# Designing a nanobody against a bacterial Rieske domain-containing protein

The target is a Rieske domain-containing protein from bacteria: MTQSPPGPADAFYPRPIELRDLHRGVVQVRDVGEGVEVVVIPDGDKLYVLREACPHMGGPLSQATYCRKDGTLECPWHGYLFDVATGALRDNPNERIMASLREPTECFRPERAPRYALTLLAYTVIGDRAYVSRTRGRE

The starting nanobody, numbered sequentially along its chain: EVQLVESGGGLVQAGGSLRLSCVASGITELSFFTAWYRQPPGNERDWVATIYGGTLDYADSVKGRFTVSRDNAKNTLYLQMNSLEPEDTATYYCWDNDRKIWGQGTLVTVSS

Computed backbone of the complex, before any changes:
């Protein structure tokens, strides 16, 4: 059965995700069209969809470590640890490294290290497929 | 051993109702994506209804007549079929996405 994307065509990426192909709790990559890849993690009654590149320096989130119990995703390049549900940074290794170098001063503030967030994407399930929105999800 | 067992099929007259069950054994929880499919005689297996998280969806041909639900305490997926039509005649299967398995199927025959 052929299904059309919901709403206006430019609201969603053209290639849907086949739900039957997804594996629970596994970091996996899907091509949603237009040269865009997303990481997809189904877990429980939730499906996490996010841009494949780590927001820090583009590290491959396809190779990230997912921890279901903690709800986190860890980038393999520099160890940035994110909350998978919100995209928010839970651990910033750059802040820890800076804090180990010297005592804070007016111009050296390790607590001001950049804080990155995952780019989570919204999606809509129709039938046995998920259509990924071009917009950020869950807000 | 993980198994899915569908039950509740049978012969019913048009306009009648049936309730199908799919009991999953050997698991601690149902998959995030569970669904019913059906295979009419001589045809391919077609999607019927989905439970995905809090979302329910139905094929256009059954919308308004069929209701899918799940009982997590019993690891059971249900399909309530009302206002049955001869075109609903098929073997009905449930799908468990985590284990990538089908049940054995249960035959529903709707007579004129």
């Amino acid at each position: 059965m052929t299904q059309s994307p919901p709403g206006p065509a430019d609201a969603f990426y053209p290639r849907p995700i086949e739900l039957r192909d997804l594996h629970r709790g596994v970091v996996q990559v899907r091509d949603v069209g237009e040269g865009v890849e997303v990481v997809v993690i189904p877990d429980g009654d939730k499906l996490y969809v996010l841009r494949e590149a780590c927001p820090h320096m583009g590290g491959p989130l396809s190779q990230a470590t997912y921890c279901r119990k903690d709800g986190t995703l860890e980038c393999p390049w520099h160890g940035y640890l994110f909350d998978v549900a919100t995209g928010a940074l839970r651990d910033n290794p750059n802040e820890r490294i800076m804090a180990s170098l010297r005592e804070p001063t007016e111009c050296f503030r390790p607590e001001r290290a950049p804080r990155y967030a995952l780019t989570l994407l919204a999606y809509t399930v129709i039938g046995d497929r998920a259509y990924v929105s071009r917009t950020r999800g869950r807000e | 051993e993980v198994q899915l067992v569908e039950s509740g099929g049978g012969l019913v007259q048009a306009g009648g109702s049936l309730r199908l069950s799919c009991v999953a054994s050997g698991i601690t929880e149902l998959s995030f994506f569970t669904a019913w499919y059906r295979q009419p005689p001589g045809n391919e297996r077609d999607w019927v209804a989905t439970i995905y998280g809090g979302t329910l969806d139905y094929a256009d041909s059954v919308k308004g007549r069929f209701t899918v639900s799940r009982d997590n305490a019993k690891n059971t997926l249900y399909l309530q079929m009302n206002s049955l039509e001869p075109e609903d005649t098929a073997t009905y299967y449930c799908w468990d996405n985590d284990r990538k398995i089908w049940g054995q199927g249960t035959l529903v025959t709707v007579s004129s």

All structures and outcomes here are computed, not measured.

## The three binding loops

Binder E29, in CDR1, forms a salt bridge with target R24. How does E29S fare against the starting design?

Prediction: About equally, and the start remains the running best. Serine makes no lasting contact, the binder shifts, and its Y37 meets target I126. The salt bridge seems dispensable.

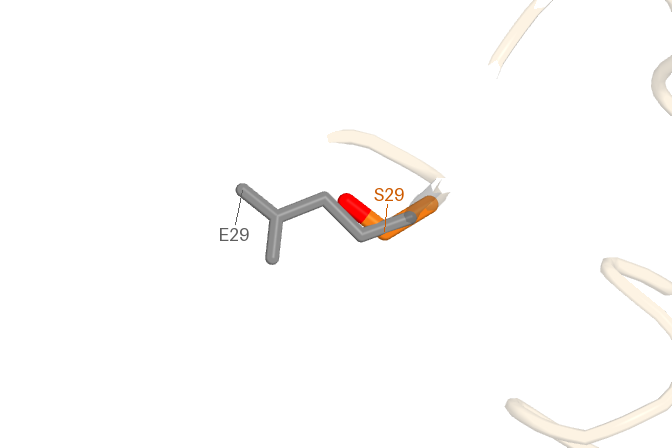
E29S, with the old binder overlaid on the new pose and no target residue in range; close-ups show old side chains gray, new ones orange and target residues blue. Throughout, dashed lines are the polar contacts of just the one model drawn; the description keeps to bonds found in a majority of the models.

Binder F32, in CDR1, rests against target P42 and G44. What would you expect from F32L?

Prediction: Likely weaker binding. No reliable placement emerges, perhaps because leucine cannot cover this patch as a flat ring does.

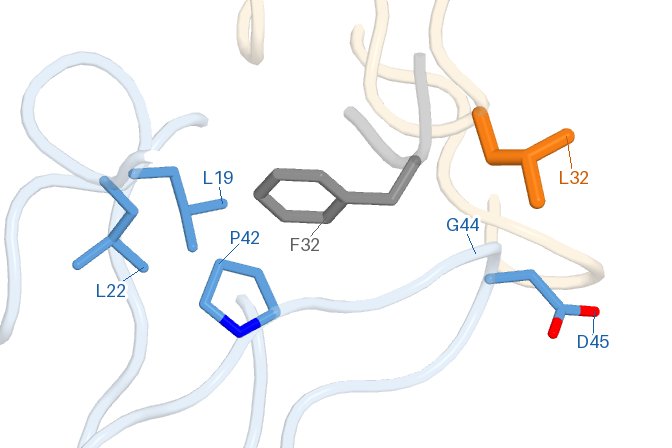
F32L on the earlier pose, with target L19, L22, P42 and G44.

Binder N97, in CDR3, hydrogen-bonds to the backbone of target L19 and L22 and touches R20. Does binding drop with N97D?

Prediction: Yes, it drops, and the docking becomes uncertain. Aspartate loses the amide's hydrogen-bond donor and may put a negative charge near backbone carbonyls.

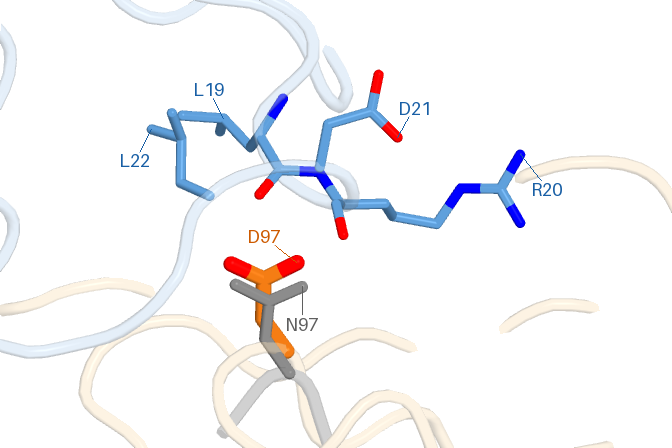
N97D on the earlier pose, with target L19, R20, D21 and L22.

Binder F33, in CDR1, sits against target L19, R20 and D128. Is F33W an upgrade or a downgrade?

Prediction: A downgrade, with no convincing bound arrangement. The larger indole may not fit among these residues.

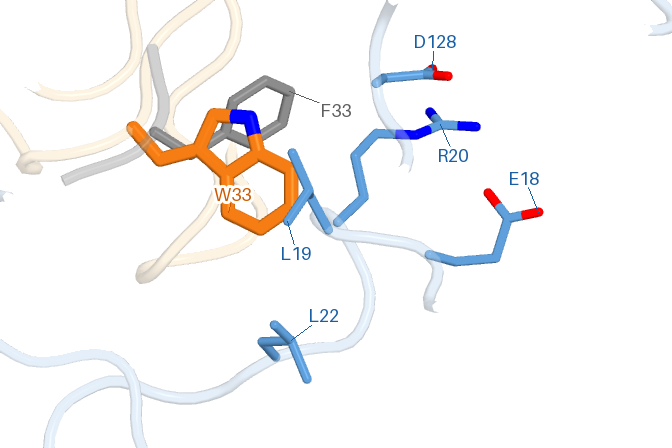
F33W on the earlier pose, with target L19, R20 and D128.

Binder L30, in CDR1, has no stable contact. Its Y52, in CDR2, touches target L47, Y123 and V125, hydrogen-bonding to Y123 and the L47 backbone, while its N97 bonds to target L19 and L22. How does L30H/Y52R/N97H fare?

Prediction: It fares worse and finds no clear position. Disturbing two hydrogen-bonding sites could be responsible, but no single change can be blamed.

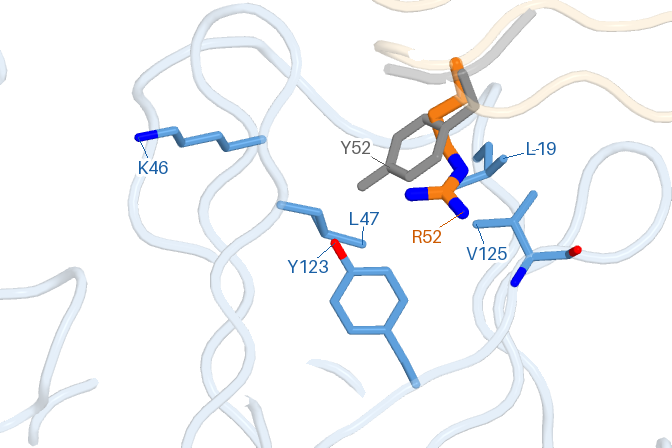
Y52R on the earlier pose, with target L47, Y123 and V125.

What would you expect if F32D replaces the binder's ring beside target P42 and G44?

Prediction: Probably weaker binding, with the complex poorly defined. Aspartate gives up nonpolar surface and might be repelled by nearby target D45.

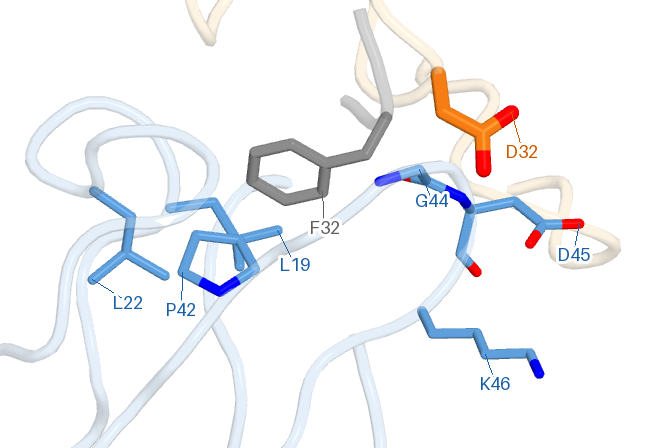
F32D on the earlier pose, with target P42, G44 and D45.

F32P puts proline in place of that same ring on target P42 and G44. Does binding drop?

Prediction: Yes, and no dependable contacts can be assigned. Proline has less reach and may also distort CDR1.

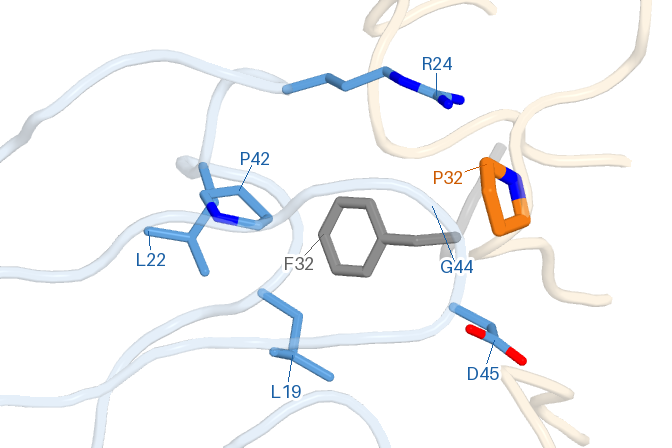
F32P on the earlier pose, with target R24, P42 and G44.

Binder D57, in CDR2, hydrogen-bonds to the backbone of target G127. Is D57E an upgrade or a downgrade?

Prediction: A downgrade, with the binder's placement in doubt. The charge is unchanged, so this bond may depend on aspartate's shorter length.

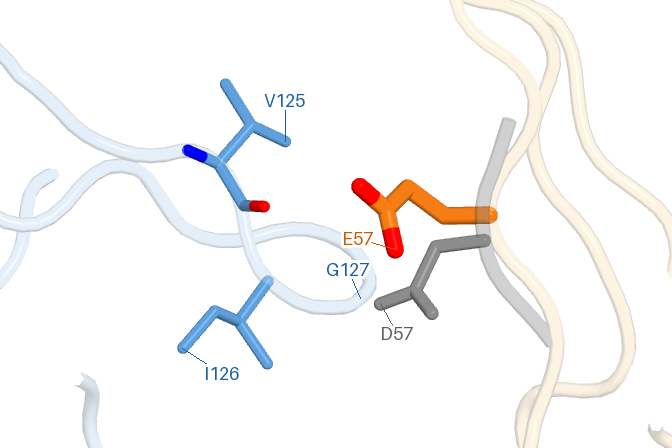
D57E with target V125, I126 and G127.

## The aromatic contacts and target R24

Binder Y52 lies against target L47, Y123 and V125, with hydrogen bonds to the first two. How does Y52F compare with the running best?

Prediction: It fares far better and becomes the running best. The binder shifts, and its ring settles against target L19, L47 and V125. Shedding the hydroxyl may let it sit more comfortably on this hydrophobic patch, despite the lost hydrogen bonds.

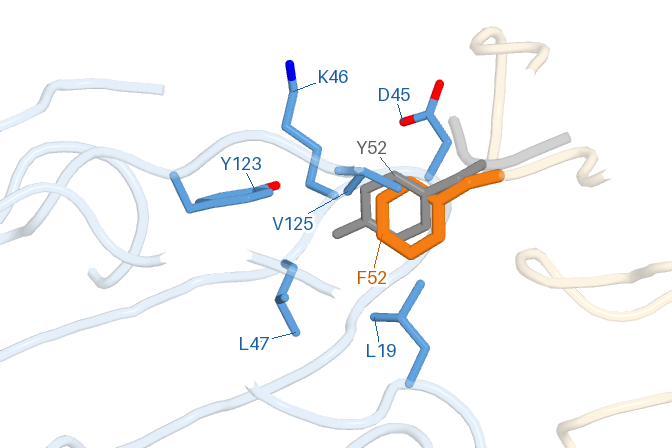
Y52F with target L19, L47, Y123 and V125.

Binder D98, in CDR3, lies against target R24 and forms a salt bridge with it. What would you expect from D98Q?

Prediction: Much weaker binding, most likely, with no trustworthy docking. Neutral glutamine cannot keep the charge pairing, which probably helps anchor the loop.

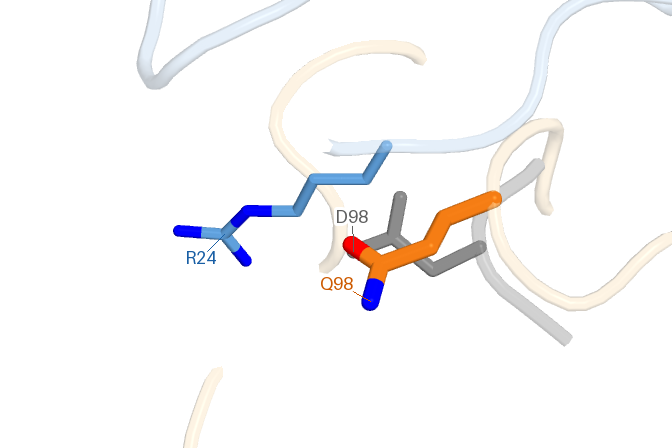
D98Q on the earlier pose, with target R24.

Binder F52 now touches target L19, L47 and V125. Does binding drop with F52W?

Prediction: Yes, sharply. Tryptophan keeps those partners and binder F32 gains target D45, but binder E29, F32 and F33 lose target R24, P42 and R20, respectively. The extra bulk may push CDR1 out of place.

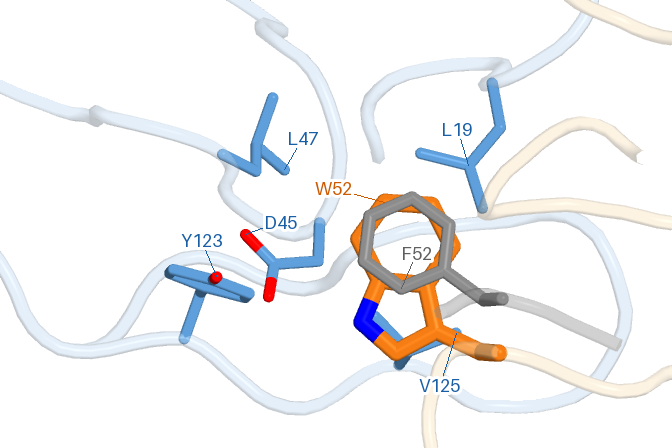
F52W with target L19, L47 and V125.

F33I exchanges the binder's ring beside target L19, R20 and D128 for a branched chain. Upgrade or downgrade?

Prediction: A large downgrade, with no settled binding mode. Isoleucine is hydrophobic too, so the ring's shape probably matters.

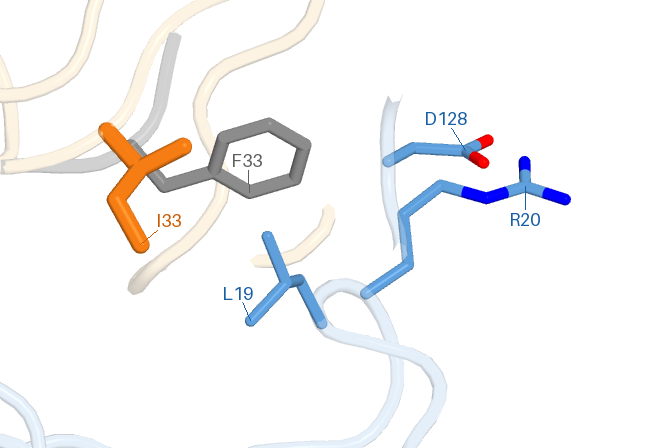
F33I on the earlier pose, with target L19, R20 and D128.

## CDR3 and its neighboring loops

Binder F52 contacts target L19, L47 and V125. In CDR3, R99 has no regular partner, while K100 touches target H23 and hydrogen-bonds to the backbone of R20 and L22. How does F52Y/R99S/K100R fare?

Prediction: It fares better, and all three changes are carried forward. Binder R100 keeps lysine's contacts and adds a hydrogen bond to target H23. The restored Y52 touches target L19 and V125, S99 stays unengaged, and binder F32 trades target P42 for D45. Arginine's added bond is a plausible contributor, but no candidate isolates it.

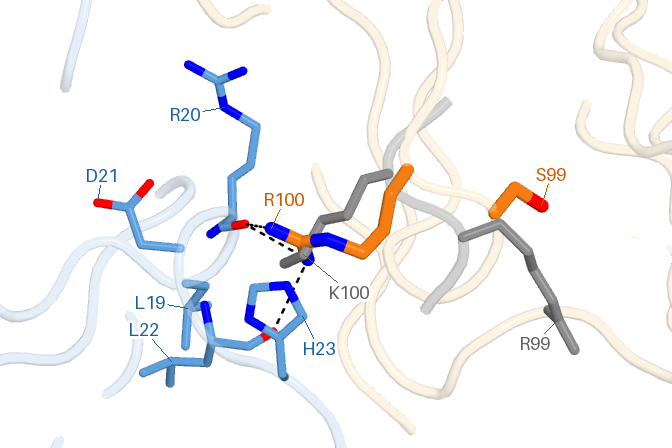
K100R and R99S with target R20, L22 and H23.

Binder F33 still meets target L19, R20 and D128. What would you expect from F33I in this new background?

Prediction: Probably far weaker binding, again without a credible placement. The apparent need for this ring persists despite the changes elsewhere.

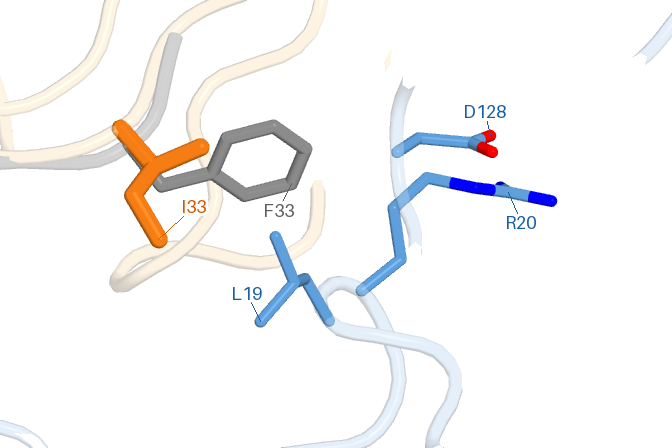
F33I overlaid on the preceding design's pose, beside target L19, R20 and D128.

Binder D98 retains its salt bridge to target R24. Does binding drop with D98W?

Prediction: Yes, it drops. Tryptophan leans on target R24 without pairing with its charge. Binder F32 swaps target G44 for P42, and binder Y52 leaves target L19 to touch and hydrogen-bond with Y123. As with glutamine, the missing charge is the likely cost.

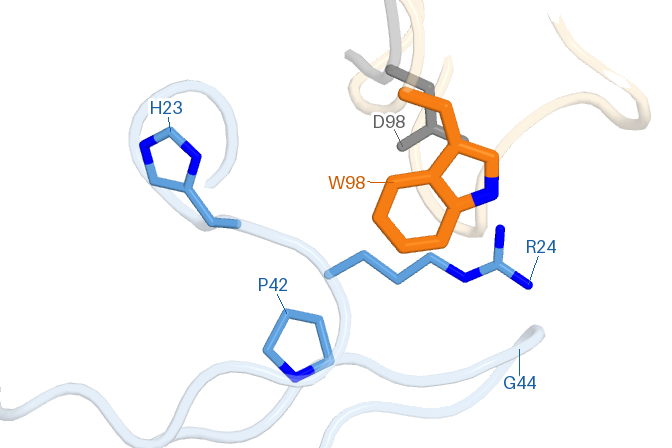
D98W with target H23, R24, P42 and G44.

Binder N97 still hydrogen-bonds to the backbone of target L19 and L22. Is N97F an upgrade or a downgrade?

Prediction: An upgrade, and the new running best. The ring nestles against target L22, R24 and P42. Binder F32 leaves target G44 and gains K46 and L47, while binder Y52 gains a hydrogen bond to target Y123. Nonpolar contact appears to more than repay the lost backbone bonds, which aspartate could not do.

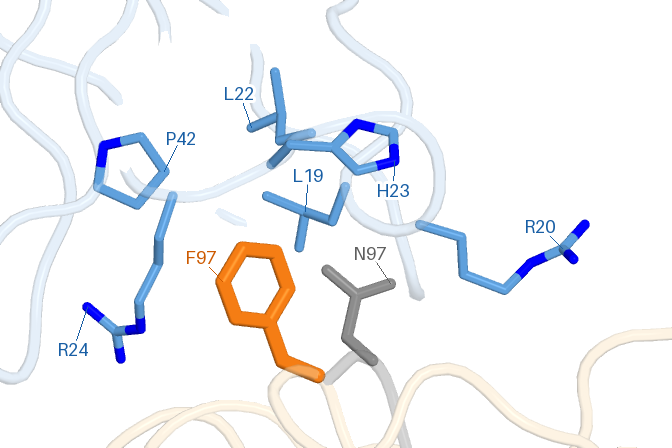
N97F with target L22, R24 and P42.

Binder E29 now has no persistent target contact. How does E29D fare against the running best?

Prediction: About equally, so the change is not kept. Aspartate also finds no partner, which probably explains why shortening the side chain matters little.

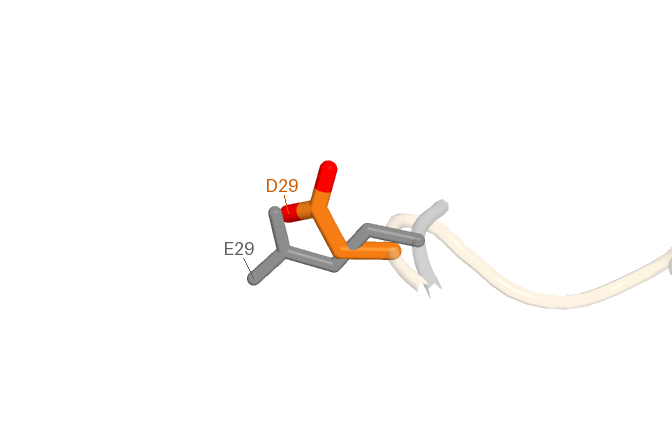
E29D, with no target residue near enough to draw.

## The whole interface

The overall best design differs from the start by N97F/R99S/K100R, has a confidently modelled interface, and is predicted to bind far better: EVQLVESGGGLVQAGGSLRLSCVASGITELSFFTAWYRQPPGNERDWVATIYGGTLDYADSVKGRFTVSRDNAKNTLYLQMNSLEPEDTATYYCWDFDSRIWGQGTLVTVSS

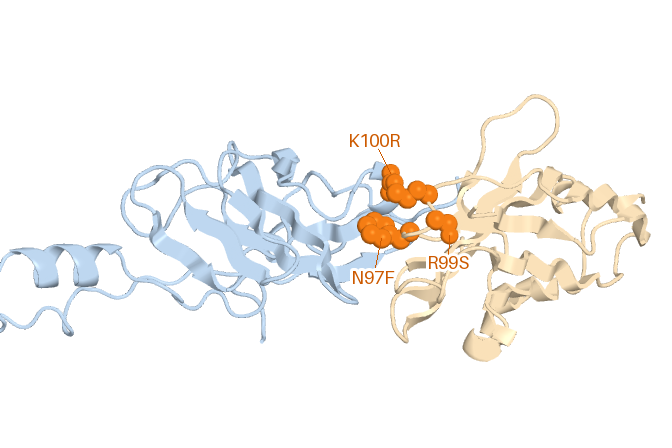
The final complex, with the target pale blue, the binder pale orange and side chains that differ from the start as orange spheres.

What does this target want from a binder?

The predictions favor aromatic rings of moderate size. Phenylalanine suits binder position 32 against target D45, K46 and L47, position 33 against target L19, R20 and D128, and position 97 against target L22, R24 and P42. Position 52, beside target L19 and V125, accepts phenylalanine or tyrosine. Phenylalanine is strongly favored in the one direct comparison, but is untested with the final CDR3.

Around these rings, the predictions favor aspartate at binder position 98 to pair with target R24, and at 57 to reach the target G127 backbone. Arginine at 100 bonds to target H23 and the backbone of R20 and L22, though its separate benefit is unknown. Binder Y37, W47, T50, W95 and W102 complete the modelled interface around target R20, G127 and D128, and are never varied. Position 29 tolerates both serine and aspartate.

The changes to avoid, going by predicted binding, are removing the binder's ring at 32 or 33, enlarging 33 or 52 to tryptophan, lengthening D57, putting aspartate at 97, and giving up the negative charge at 98.